Fitting a nanobody to a helical face of divinyl protochlorophyllide a 8-vinyl-reductase

How does a binder cover greasy side chains while accommodating the charged ones beside them? This site on divinyl protochlorophyllide a 8-vinyl-reductase, from Pseudomonadota, poses that problem: its helices mix leucine, isoleucine and methionine with arginine and glutamate, and an adjoining loop and strand offer backbone hydrogen bonds.

The target sequence is: MSITSTDAGAVIGPNAITRMAEALGTLTGDARRRDIFASADLASYLASPPTRMIPETDVARLHRAVIEAMGETEAAIVSREAGRLTGDYLLANRIPAMAQRVLKLLPRALAARILVAAIARHAWTFAGAGDFTYDFSPRLSLRLKGSPICRELRTQEPACAYFAATFERVFGAILGPTLRVTETECEAAGASACVFDVRW

The starting nanobody is: QVQLVESGGGLVQPGGSLRLSCAASGSISSFNLMGWYRQAPGEQRESVASMFRSGKTFYADSVKGRFTISRDNAKNTVALQMNSLKPEDTAVYYCHALRYSRGGFEEYWGQGTQVTVSS

All structures and binding changes here are computed predictions, not laboratory observations. Numbering runs sequentially along each chain, without an antibody scheme. Substitutions are always in the binder, and the baseline is the best design so far.

Q: Does the Gly103His variant show enhanced predicted affinity over the baseline?

A: No, greatly diminished. Gly103, in CDR3, makes a backbone-to-backbone hydrogen bond with target Glu183. With histidine, no reliable binding arrangement emerges. Glycine's small size and flexibility may suit this close approach.

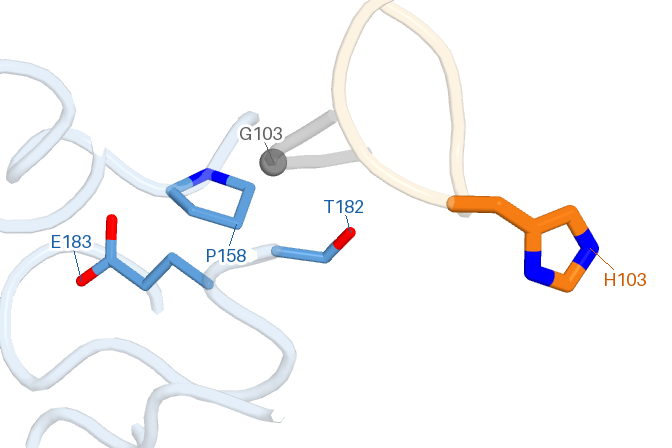
Gly103His near target Pro158, Thr182 and Glu183, with the old side chain gray, the new one orange and target residues blue. Only one of the repeated predictions is pictured each time, with dashes for its possible hydrogen bonds; the text counts only contacts that most of the models share.

Q: Is Asn32Ser with Phe105Ile a predicted improvement?

A: No, a large step backward. Asn32 in CDR1 rests against target Thr73, while Phe105 in CDR3 covers target Ala76, Ile77, Arg80 and Ala161. The variant cannot be placed with confidence. Losing the broad ring could be costly, but either substitution may be responsible.

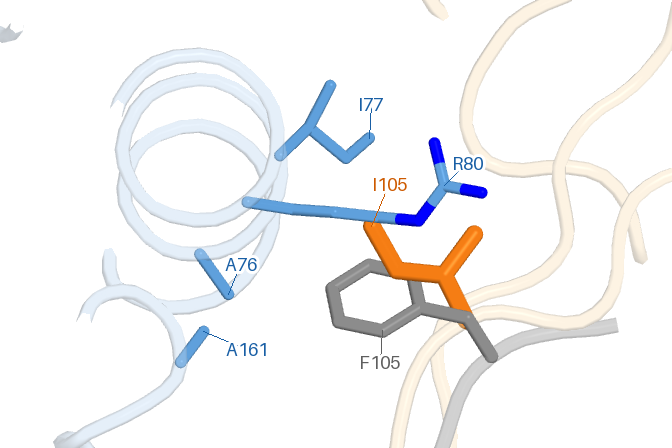
Phe105Ile beside target Ala76, Ile77, Arg80 and Ala161.

Q: Does Arg102Leu help, hurt or leave predicted binding unchanged?

A: It hurts badly. The backbone of CDR3's Arg102 hydrogen-bonds to target Glu157, and the leucine variant has no dependable pose. Leucine keeps the same backbone groups, so perhaps arginine's charge or its influence on loop shape matters.

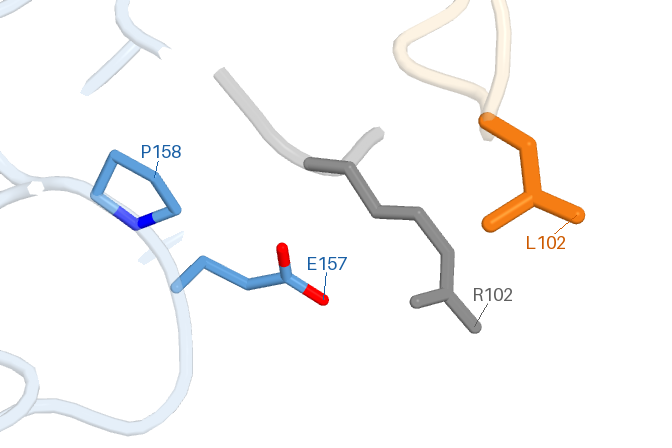
Arg102Leu beside target Glu157 and Pro158.

Q: Is the Gly103Arg version expected to be a better binder?

A: No, a poorer one. The bond to target Glu183 gives way to a backbone hydrogen bond with Thr182, and the new positive charge sits near target Arg199. Binder Tyr100 and Arg102 both lose contact with target Glu157. Repulsion may add to the cost of replacing glycine.

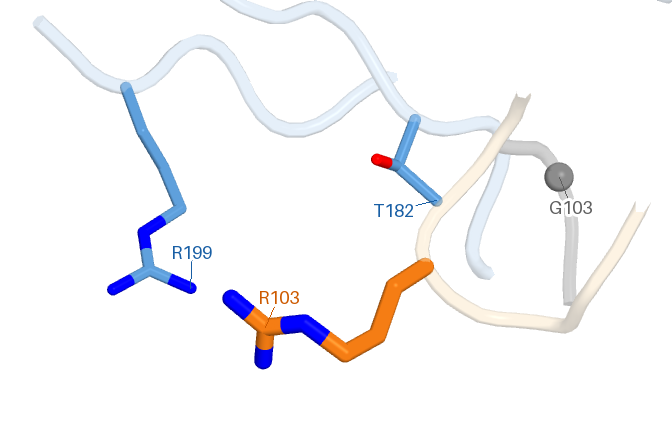
Gly103Arg with target Thr182 and Arg199.

Q: Is Arg102Ser with Phe105Trp predicted to bind more strongly?

A: No, much more weakly. Ser102 loses the bond to target Glu157 and only grazes Thr182. Trp105 keeps target Ala76, Ile77 and Arg80 but misses Ala161. Binder Leu98 also leaves target Ile77 and Arg80, and binder Tyr100 leaves Ala76. CDR3 seems to sit less snugly, though neither substitution can be singled out.

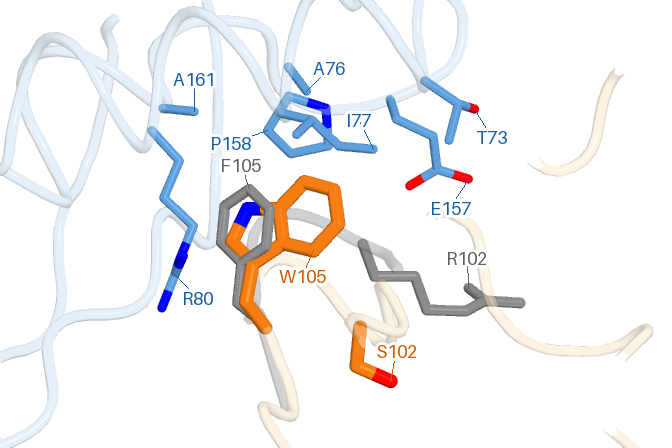
Phe105Trp and Arg102Ser near target Ala76, Ile77, Arg80, Glu157 and Ala161.

Q: Does Tyr100Ile with Arg102Asp enhance computed affinity?

A: No, it is sharply diminished, and the pose is uncertain. Tyr100 in CDR3 lies against target Thr73, Ala76 and Glu157 and hydrogen-bonds to the backbone of Pro158. Isoleucine lacks its ring and hydroxyl, while Asp102 would bring negative charge toward Glu157. Either could matter.

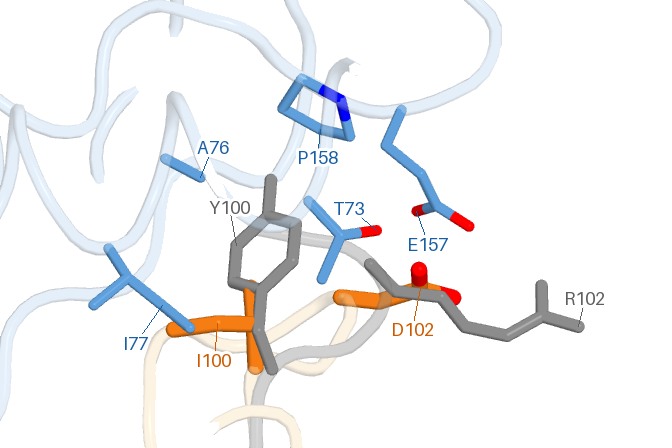
Tyr100Ile and Arg102Asp near target Thr73, Ala76, Glu157 and Pro158.

Q: Is Ser54Asn with Gly103Tyr a modelled improvement?

A: No, a major setback, with no trustworthy pose. The baseline hydrogen-bonds to target Glu74 through Ser54 in CDR2 and to Glu183 through Gly103. Both positions become bulkier, so crowding is plausible at either.

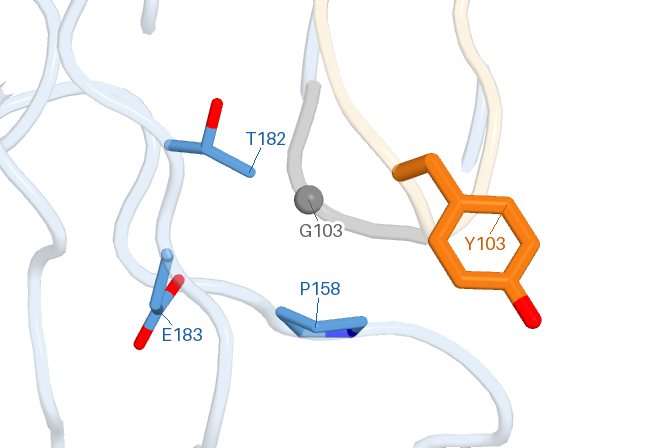
Gly103Tyr near target Pro158, Thr182 and Glu183.

Q: How does Arg102Ser with Phe105Tyr rate in the predictions?

A: It hurts severely, leaving the binder's placement unresolved. Tyrosine adds a hydroxyl to the ring that covered target Ala76, Ile77, Arg80 and Ala161. Yet the arginine by target Glu157 is also gone, so this is no verdict on tyrosine alone.

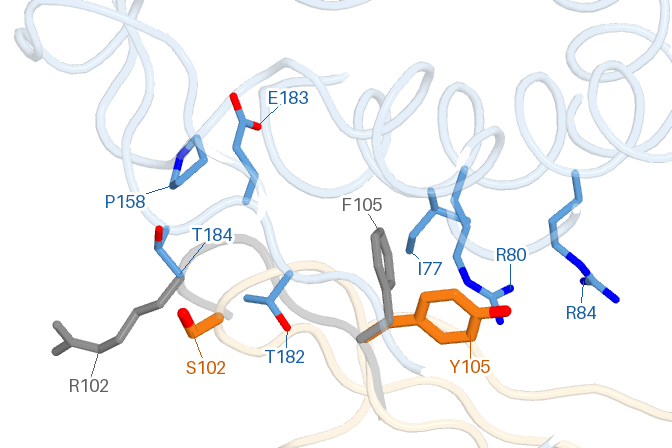
Phe105Tyr and Arg102Ser near target Ile77, Arg80, Pro158 and Glu183.

Q: Would Asn32Asp make a better binder, according to the calculation?

A: Yes, a better one, and it becomes the baseline. Aspartate rests against target Thr73 just as asparagine does. The shape is similar and the charge is now negative, but the contacts do not explain the gain.

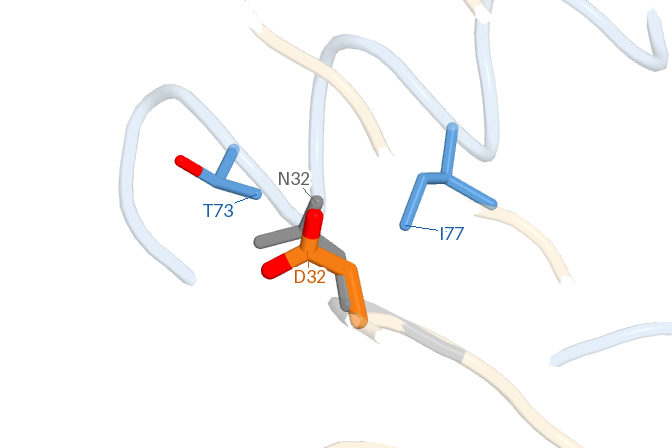
Asn32Asp beside target Thr73 and Ile77.

Q: Is the Ser54Asn variant a stronger predicted binder?

A: No, a far weaker one. Asparagine still hydrogen-bonds to target Glu74, but the binder shifts, and its Phe58 loses target Thr26 and Gly29. The longer side chain apparently keeps the bond at the expense of neighboring packing.

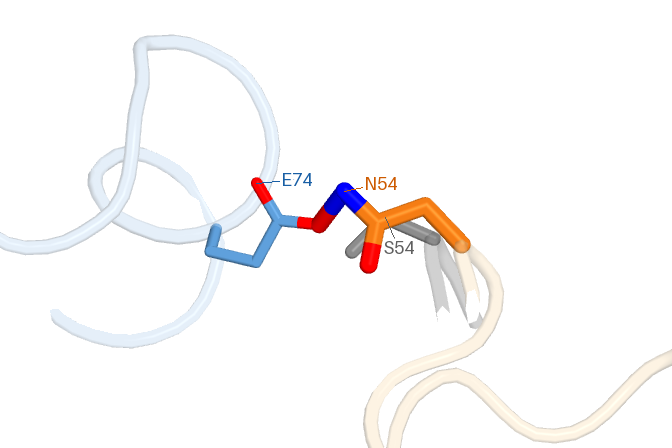
Ser54Asn with target Glu74.

Q: Does Lys56Tyr show enhanced modelled affinity?

A: No, it is comparable, and the baseline stays. Lys56 in CDR2 holds a positive charge near target Arg32. Tyrosine removes that charge and lies against the arginine, so relieving repulsion seems insufficient by itself.

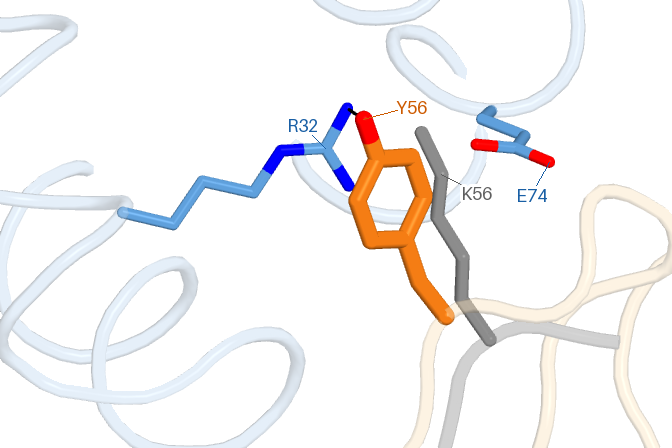
Lys56Tyr near target Arg32 and Glu74.

Q: Is Lys56Ile a predicted improvement?

A: Yes, an improvement, and it is carried forward. Isoleucine also removes the like charge, but it nestles against target Thr28 and Met70 as well as Arg32. Binder Ser54 gains a backbone hydrogen bond to target Glu74, although binder Phe58 loses Gly29. The compact, branched side chain probably fits this hollow better than tyrosine's ring.

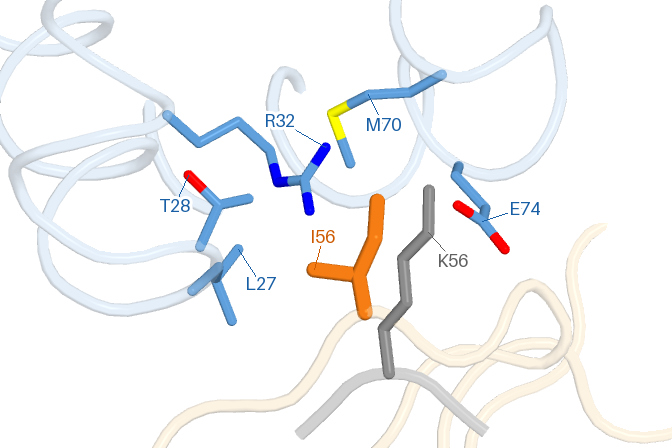
Lys56Ile among target Thr28, Arg32, Met70 and Glu74.

Q: Is Leu98Phe computed to help, hurt or be neutral?

A: It hurts greatly. Leu98 in CDR3 contacts target Ile77 and Arg80, and phenylalanine yields no convincing pose. Both are hydrophobic, which suggests the trouble is size or shape.

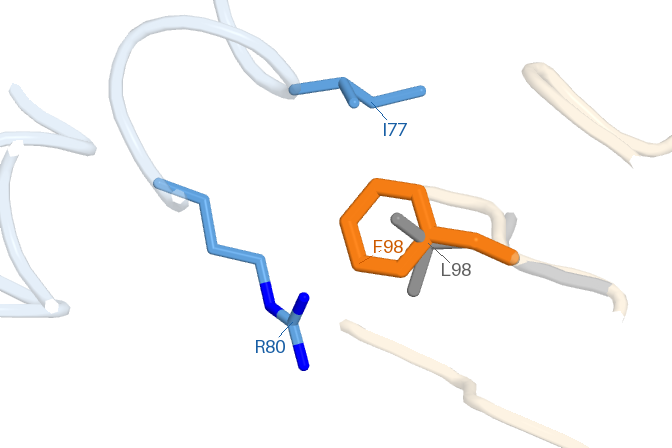
Leu98Phe beside target Ile77 and Arg80.

Q: Is Asp32Ser with Arg53Glu expected to be the better binder?

A: No, the poorer one. In this baseline Asp32 touches target Thr73 and Ile77, which serine scarcely reaches. Arg53 in CDR2 brushes target Glu74, whereas glutamate makes no lasting contact. Binder Leu98 loses target Arg80, and binder Tyr100 its packing against Glu157. Reduced packing, the charge reversal or both may contribute.

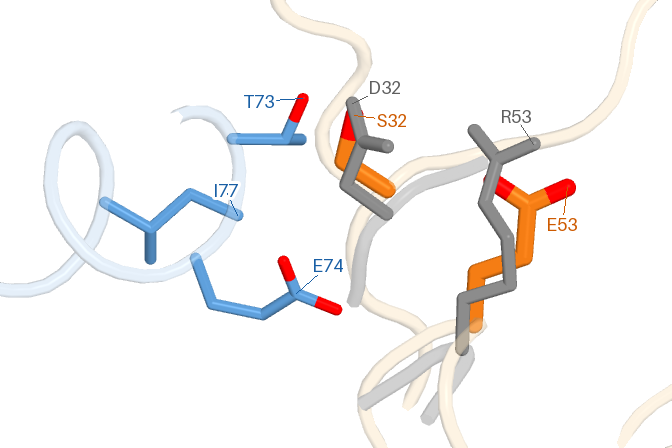
Asp32Ser and Arg53Glu near target Thr73, Glu74 and Ile77.

Q: Is Phe58Tyr with Gly104Lys predicted to bind more strongly?

A: Yes, more strongly, and both substitutions are kept. Tyr58 in CDR2 retains target Thr26 and Leu27 and adds Gly25. Lys104 in CDR3, like the glycine, only skims target Thr182. Binder Gly103 loses its bond to target Glu183, so that bond appears dispensable. The wider ring contact may help, but neither substitution is tested alone.

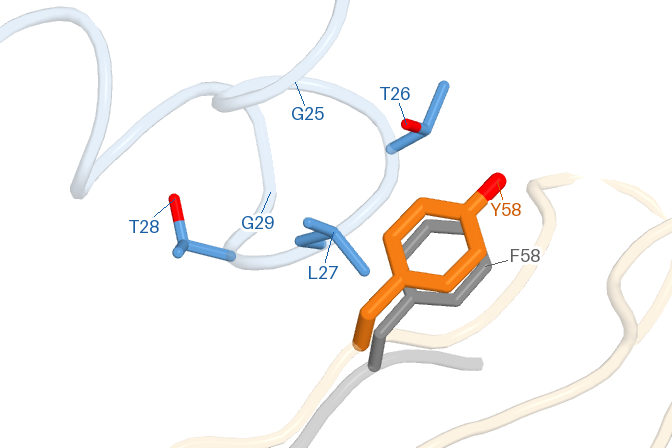
Phe58Tyr beside target Gly25, Thr26 and Leu27.

The best design overall carries Asn32Asp, Lys56Ile, Phe58Tyr and Gly104Lys. It is predicted to bind far better than the start, with a confidently modelled interface.

Its sequence is: QVQLVESGGGLVQPGGSLRLSCAASGSISSFDLMGWYRQAPGEQRESVASMFRSGITYYADSVKGRFTISRDNAKNTVALQMNSLKPEDTAVYYCHALRYSRGKFEEYWGQGTQVTVSS

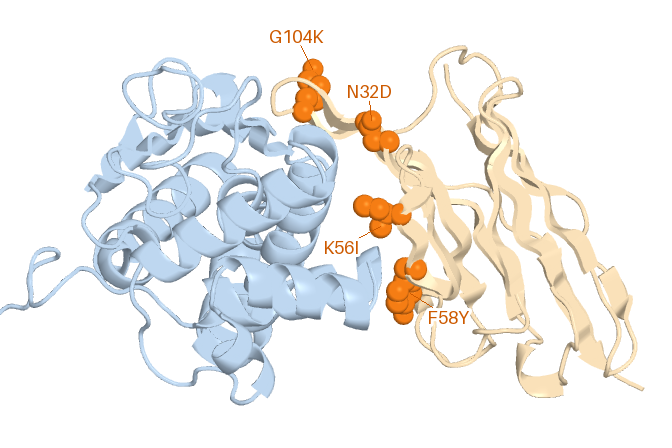
The final complex, with the target pale blue, the binder pale orange and side chains that differ from the start as orange spheres.

What, then, does this target want? The predictions favor closely fitted hydrophobic cover for its Ile77, supplied by binder Leu33, Phe52, Leu98 and Phe105, with Phe52 also reaching target Leu27 and Met70. They favor a branched, uncharged side chain at binder position 56, an aromatic at 58, aspartate at 32, and a small hydrogen-bonding serine at 54 facing target Glu74.

In CDR3, they favor keeping Arg102 by target Glu157 and glycine at 103. Binder Tyr100 bonds to target Pro158 and binder Glu107 forms a salt bridge with target Arg80, though neither is tested alone, nor is Phe105. The changes to avoid are larger side chains at binder positions 54, 98 and 103, and removing the arginine at 102.